Client: A tryptophan, flanked by a tyrosine on the same helix, marks this site on the minor tail protein from Bclasvirinae. I have a 73-residue minibinder against it.

The target sequence is: MTQPTTVQWGVRQEVPIIPEGEMPEQIPAPAPINYEGMTEEQVAEAEAQQAIDYAAWNAVMATWYQDVLALIAEHDEWWQYTVATFPDEATAREQLALTREANRDNAFVRSVDLVTAPVITWTVVE

The starting binder is: MNIDDFDLDKLLELGKLAKQYKKLSKKEKRELKQRIQSFFAVMSPDTYLYLKSIKGKYSNAFDELLKVLFFYP

The predicted pose of the binder on its target:
């Protein structure tokens, strides 16, 4: 039997693919503390300074995140479709609802849709 | 989005410990802070974007890790 007439079911998401080199440079997190040879007083000072450094890094990363959001909003050509396929319509509809809820406020998913495509079949020629 | 597959399980484990931070011993607090520091030191930009963009258990765990780094008892 070489002619199935069924369709495959999928959930399609629209996500941004940022070209290599266009991603704003991320500031690296503070390096882990090296405790070797430290007194208790030196440990306390290092940990206090690292809390300050992490608070500063988090503020920079929050700005970086907003910059990325602004960037992808200006580049419709970067938004691509991805599709996950499922065995049947019922499973796909369940996953559609879950995917929509998970991404309700997600700026990196612009659309979530239920889709179908014909099942590909191979016919012997020789 | 390029997500490192080990980061999500490790993130949840660290988040559980972070929620219990005040109950940890001094040694355990130090060890937890070192693990969180190492986790952030290797985090890719794509992983950070994912964690800030998704709602639920992963973003909640990420926020708990940040709370540990901002406060020392």
């Amino acid at each position: 039997m070489t002619q199935p007439t069924t369709v495959q079911w999928g959930v399609r998401q629209e996500v941004p693919i940022i070209p290599e080199g266009e991603m704003p440079e991320q500031i690296p997190a503070p390096a882990p503390i090296n405790y070797e040879g430290m007194t208790e007083e030196q440990v306390a000072e290092a940990e206090a300074q690292q809390a300050i450094d992490y608070a500063a890094w988090n503020a920079v990363m929050a700005t970086w995140y907003q910059d990325v959001l602004a960037l992808i909003a200006e580049h419709d050509e970067w938004w691509q479709y991805t599709v996950a396929t499922f065995p049947d319509e019922a499973t796909a509809r369940e996953q559609l609802a879950l995917t929509r809820e998970a991404n309700r406020d997600n700026a990196f998913v612009r659309s979530v849709d239920l889709v179908t495509a014909p099942v590909i079949t191979w016919t012997v020629v020789e | 989005m390029n997500i490192d597959d080990f980061d999500l399980d490790k993130l949840l484990e660290l988040g559980k410990l972070a929620k219990q931070y005040k109950k940890l011993s001094k040694k355990e607090k130090r060890e937890l802070k070192q693990r969180i520091q190492s986790f952030f030191a290797v985090m890719s930009p794509d992983t950070y974007l994912y964690l800030k963009s998704i709602k639920g258990k992963y973003s909640n765990a990420f926020d708990e890790l940040l709370k540990v780094l901002f406060f020392y008892p």

Consultant: That tryptophan is the target's W64, beside Y65, and the binder's third helix lies against both. Its second helix runs past target Y35, E47 and Y54. The structures and outcomes we discuss are modelled, so they are plausible but untested. Each round edits the best binder so far, which we call the template.

Client: Is binding lower or higher after Y72F?

Consultant: Neither; it is predicted to be essentially the same, so the template stays. Without its hydroxyl, this residue near the binder's end stops touching target E47, and binder Q37 slips off target Y54. Both contacts seem dispensable.

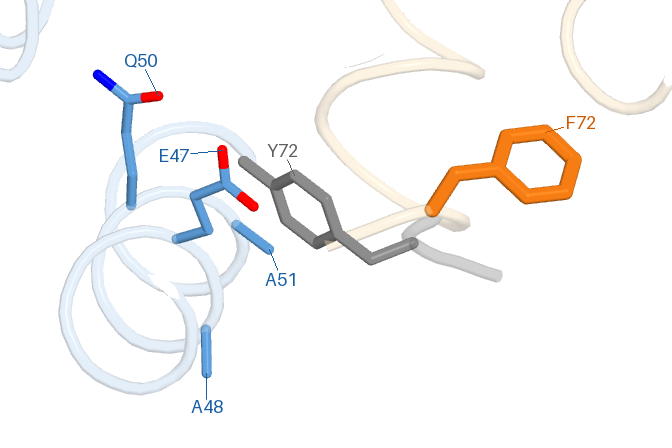
Y72F near target E47, Q50 and A51, with the old side chain gray, the new one orange and target residues blue. Dashes in these pictures mark polar contacts in a single prediction; a bond that most other predictions lack is treated as absent in the text.

Client: Which binds more tightly, the template or a variant with R30I and Y48S?

Consultant: The template, by prediction. R30, in the second helix, rests on target Y35 and V43 and pairs with E47. Y48, in the third, covers target M61 and W64. The edits remove a charge and a ring together, and the variant has no reliable placement.

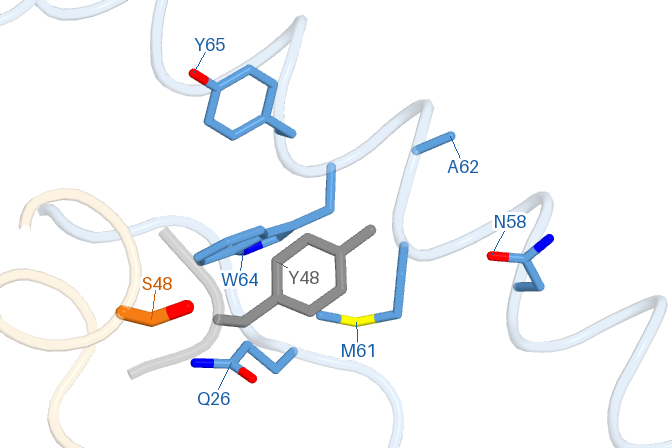
Y48S near target M61, W64 and Y65.

Client: Is binding lost with S53T and L69Y?

Consultant: Yes, predicted binding declines. Binder S53 sits against target N106 and F108, while L69, in the fourth helix, meets target Y54. Both replacements are larger, so crowding is possible, but the variant's position is too uncertain to tell.

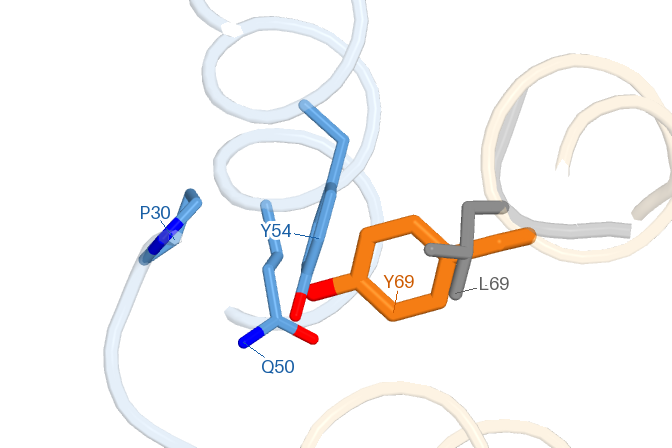
L69Y, laid onto the earlier design's pose, near target P30, Q50 and Y54.

Client: How would R30F change engagement with the target?

Consultant: It is expected to weaken it, and no dependable pose emerges. Phenylalanine could cover target Y35 and V43 but cannot form arginine's salt bridge to E47. This lone edit suggests that hydrophobic bulk is not enough here.

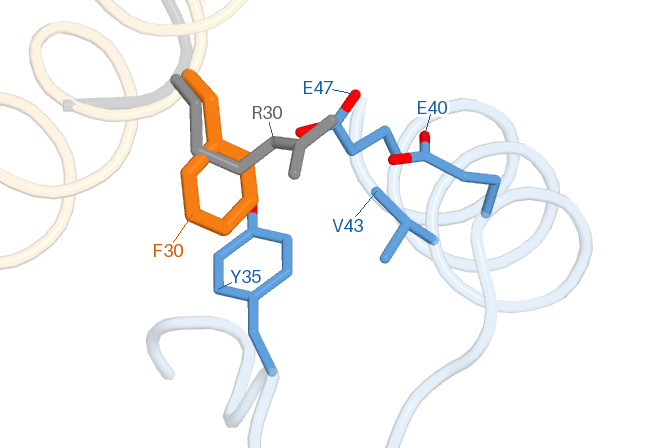
R30F, laid onto the earlier design's pose, near target Y35, E40, V43 and E47.

Client: Is Y48R with F70W an improvement or a regression?

Consultant: A predicted regression, with the docking unresolved. Arginine brings charge to the nonpolar target M61 and W64, and tryptophan enlarges a ring already lying against target Y54, A55 and N58. Either could be responsible.

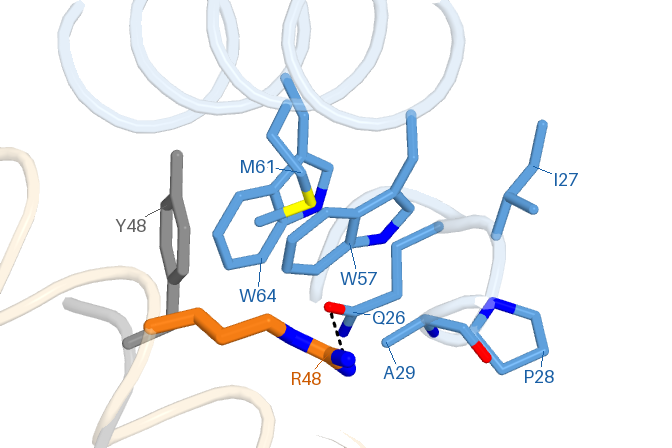
Y48R near target W57, M61 and W64.

Client: Judge L49I: does binding drop?

Consultant: No, predicted binding climbs sharply, and this becomes the template. Leucine, in the third helix, touches target M23, W64, Y65, V68 and F108. Isoleucine keeps W64 and F108, while neighbouring binder Y48 gains target Y65. Branching nearer the backbone may seat the helix better, so fit seems to matter more than reach.

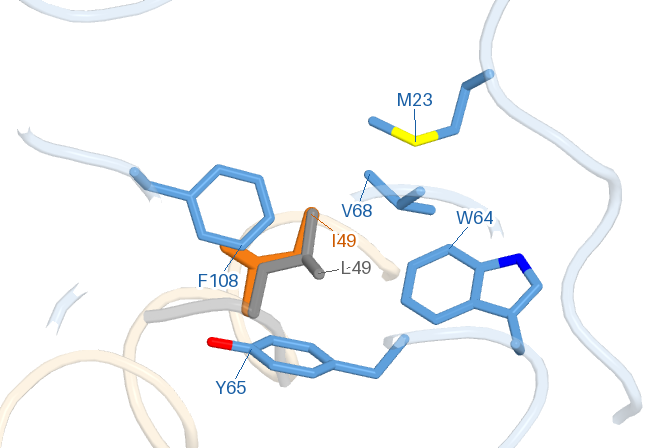
L49I among target M23, W64, Y65, V68 and F108.

Client: Does K33Q lower or raise binding?

Consultant: It lowers it greatly in the prediction, leaving no trustworthy pose. K33, in the second helix, lies along target E47 and forms a salt bridge with it. Glutamine is polar but neutral, so the positive charge probably matters.

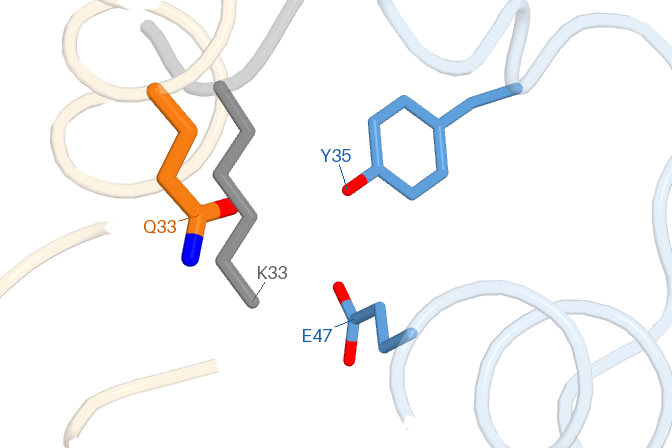
K33Q near target Y35 and E47.

Client: Compare P45L with the template: which holds tighter?

Consultant: The template, by a wide predicted margin. Proline sits at the start of the third helix, against target Q26 and W64. Leucine keeps both and adds M23, but binder Y48 loses target Y65. The larger side chain may lever the helix out of position.

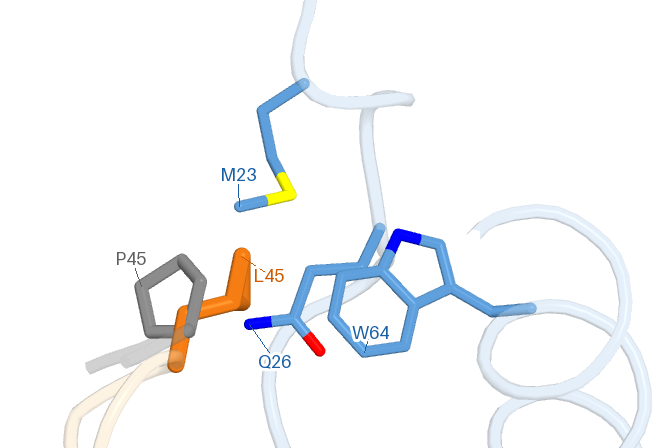
P45L near target M23, Q26 and W64.

Client: Do Q37W and L69V cost any binding?

Consultant: Yes, modelled binding falls steeply, and the placement becomes uncertain. Binder Q37 fits among target P32, Q50 and Y54, hydrogen bonding to Q50 and the I33 backbone. Tryptophan is unlikely to reproduce those bonds, and valine may fall short of target Y54. The two effects can't be separated.

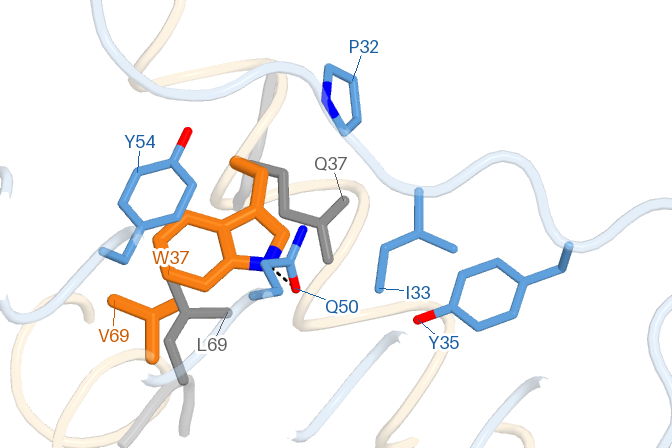
Q37W and L69V near target P32, I33, Y35, Q50 and Y54.

Client: What does S44N do to engagement?

Consultant: It weakens predicted engagement. This serine, in the loop before the third helix, only grazes target Q26, and asparagine makes no lasting contact. So small a change in contacts doesn't explain the result.

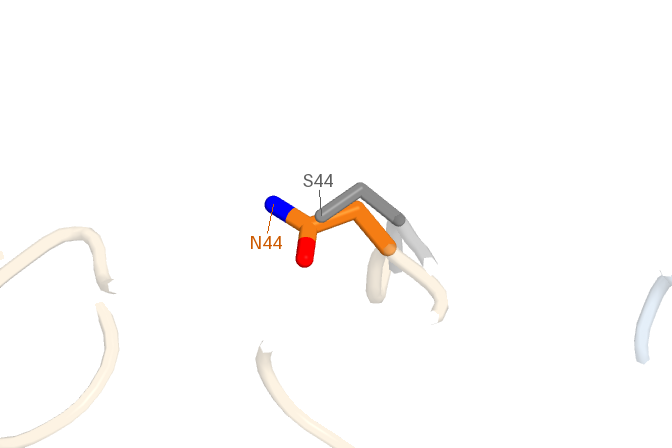
S44N, with no target residue close enough to draw.

Client: Does M43V improve on the template or fall behind?

Consultant: Neither; it is predicted to perform on par, and the template stays. The shorter valine loses target W57 but keeps this loop's backbone hydrogen bond to target Q26. Methionine's reach appears optional.

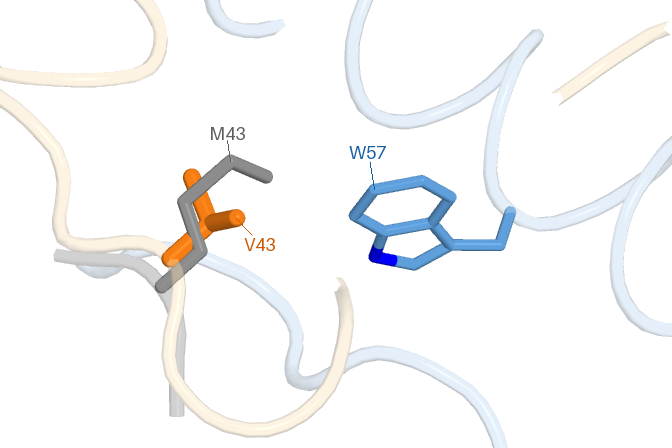
M43V near target W57.

Client: Judge K55R with F70M: does binding drop?

Consultant: No, it climbs in the prediction, and both edits enter the template. K55, in the loop after the third helix, merely sits near the like charge of target R104. Arginine stays near it but adds packing on target A102 and R104, a backbone hydrogen bond with A102 and a salt bridge to D105. M70 keeps target Y54 and A55 while releasing N58. Binder Q37 also gains a hydrogen bond to target Y35, and binder I54 meets target A102. Neither edit can take sole credit.

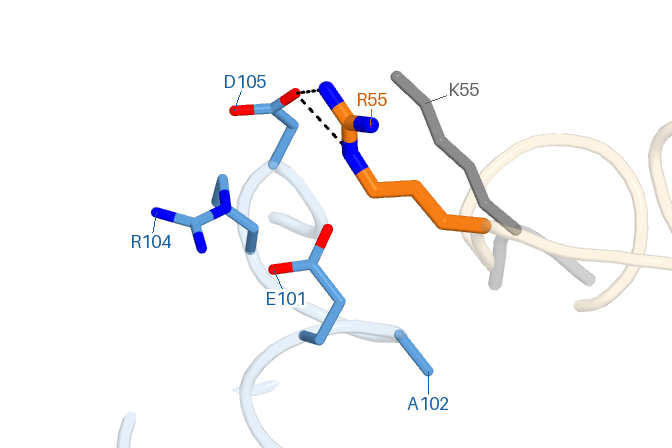
K55R near target E101, A102, R104 and D105.

Client: Is binding lower or higher after D4E?

Consultant: Essentially the same, by prediction, so the template stands. The edit keeps the charge near the binder's N-terminus, and neither residue touches the target steadily.

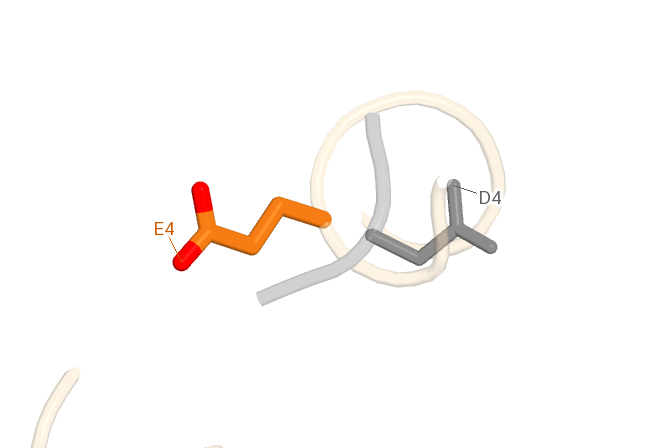
D4E, with no target residue close enough to draw.

Client: Which binds more tightly, the template or K26R with I49V?

Consultant: The template is predicted to. Binder K26 brushes target E40, whereas arginine finds no steady partner. I49 now touches target M23, W64, Y65 and F108; valine, one carbon smaller, keeps only W64 and F108. Binder Y48 loses target Y65, and binder I54 and R55 loosen from target A102. Valine may underfill the site, though K26R could contribute.

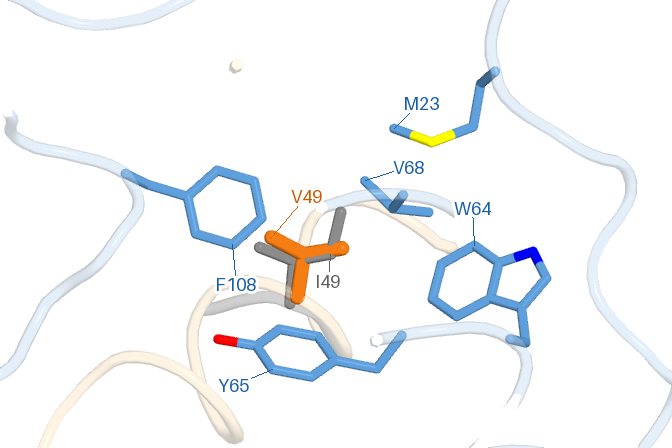
I49V among target M23, W64, Y65, V68 and F108.

Client: Is binding lost with R55W?

Consultant: No, predicted binding is preserved, and the template keeps arginine. Tryptophan gives up the contacts with target A102, R104 and D105, while binder S53 gains target F108. Arginine's network therefore seems less important than it looks, and may not explain the earlier gain.

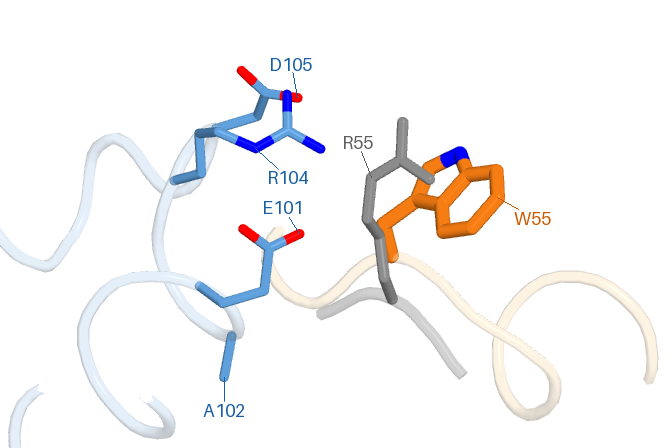
R55W near target E101, A102, R104 and D105.

Client: How would R30M and Y48P change engagement?

Consultant: They are expected to weaken it greatly. In this template R30 pairs with target E40 and rests on Y35 and V43; methionine holds none of them. Proline at 48 keeps target M61 and picks up W57, but loses W64 and Y65, and may distort the helix. Binder K33, M43 and P45 lose packing too, suggesting widespread disruption.

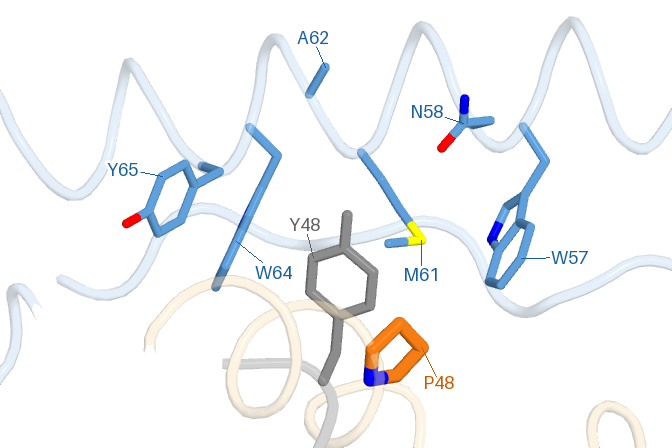
Y48P near target W57, M61, W64 and Y65.

Client: Is K26N with R30Y a step forward or back?

Consultant: A long step back in the prediction, with no credible pose. Both edits remove positive charges near target E40. Tyrosine cannot replace the salt bridge, which fits the R30F result, although K26N may add to the loss.

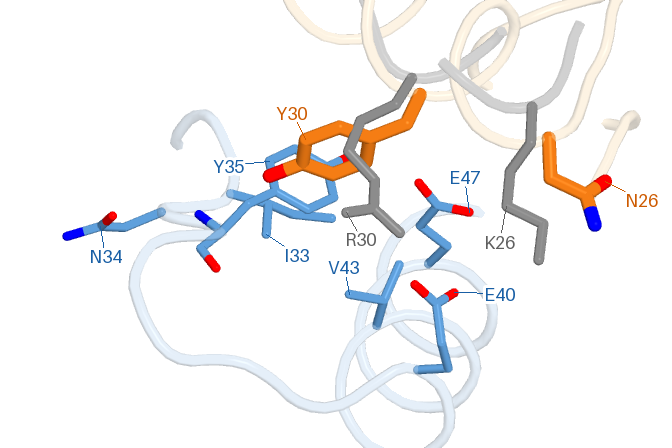
R30Y and K26N, laid onto the earlier design's pose, near target Y35, E40, V43 and E47.

Client: Judge K10E with P45G: does binding drop?

Consultant: No, predicted binding climbs, and both edits join the template. Position 10, in the first helix, has no steady target contact with either charge. Glycine trades proline's packing on target M23, Q26 and W64 for a backbone hydrogen bond to Q26; unlike proline, it has a backbone NH to offer. Binder S53 gains a hydrogen bond to target Y65, while binder I49 leaves target M23. Together with P45L, this hints that less bulk suits position 45, though K10E's share is unknown.

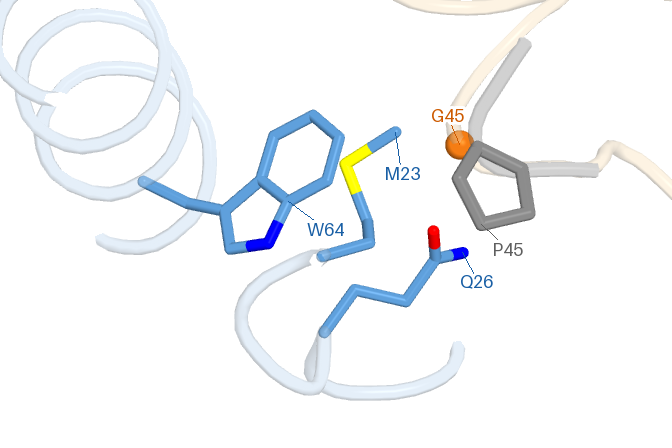
P45G near target M23, Q26 and W64.

Client: Is binding lower or higher after A41L and S53T?

Consultant: Much lower, by prediction. Binder A41 touches target P32, and leucine extends to A29 as well. Threonine shifts the hydrogen bond at 53 from target Y65 to N106 and adds packing on Y65 and F108. Meanwhile, binder K33 loses its packing on target E47, and binder Q37 its bond to target Y35. Added bulk at either position may displace the second helix.

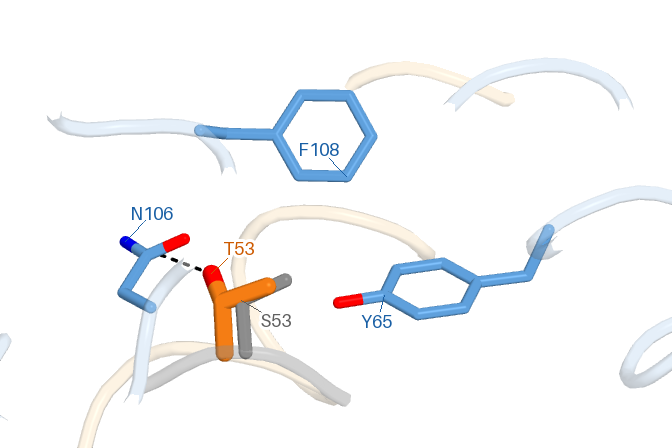
S53T near target Y65, N106 and F108.

Client: Which design comes out best overall?

Consultant: The template carrying K10E, P45G, L49I, K55R and F70M. It is predicted to bind far better than the start, with a confidently modelled interface.

Its sequence is: MNIDDFDLDELLELGKLAKQYKKLSKKEKRELKQRIQSFFAVMSGDTYIYLKSIRGKYSNAFDELLKVLMFYP

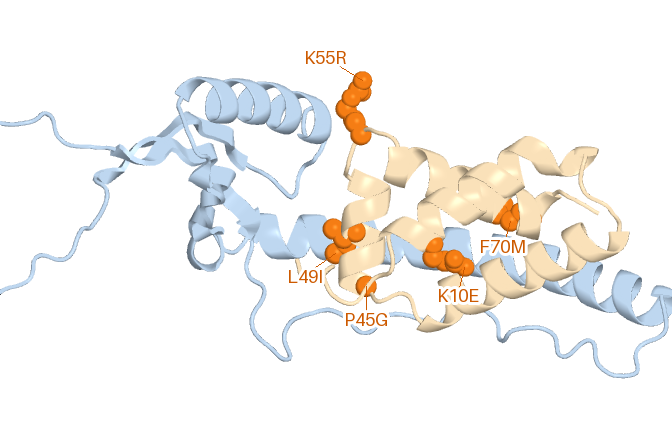
The final complex, with the target pale blue, the binder pale orange and side chains that differ from the start as orange spheres.

Client: So what does this target want from a binder?

Consultant: The predictions favor a positive second helix facing the target's acids: arginine at 30 for E40 and lysine at 33 for E47, with binder K26 also reaching E40. Glutamine at 37 supplies hydrogen bonds to target I33, Y35 and Q50.

Around target M61, W64, Y65 and F108, they favor closely fitted packing from tyrosine at 48 and isoleucine at 49, the clearest single gain. The best design also has small residues at 41, 45 and 53, and leucine and methionine at 69 and 70 against target Y54, though evidence for these comes mostly from paired edits. Binder positions 4, 43, 55 and 72 tolerate the changes tried.

The predictions argue against neutralizing 30 or 33, replacing serine 44 with asparagine, enlarging 45 or removing the ring at 48. Extra contacts are no reason to add bulk when they come at the expense of neighbouring ones.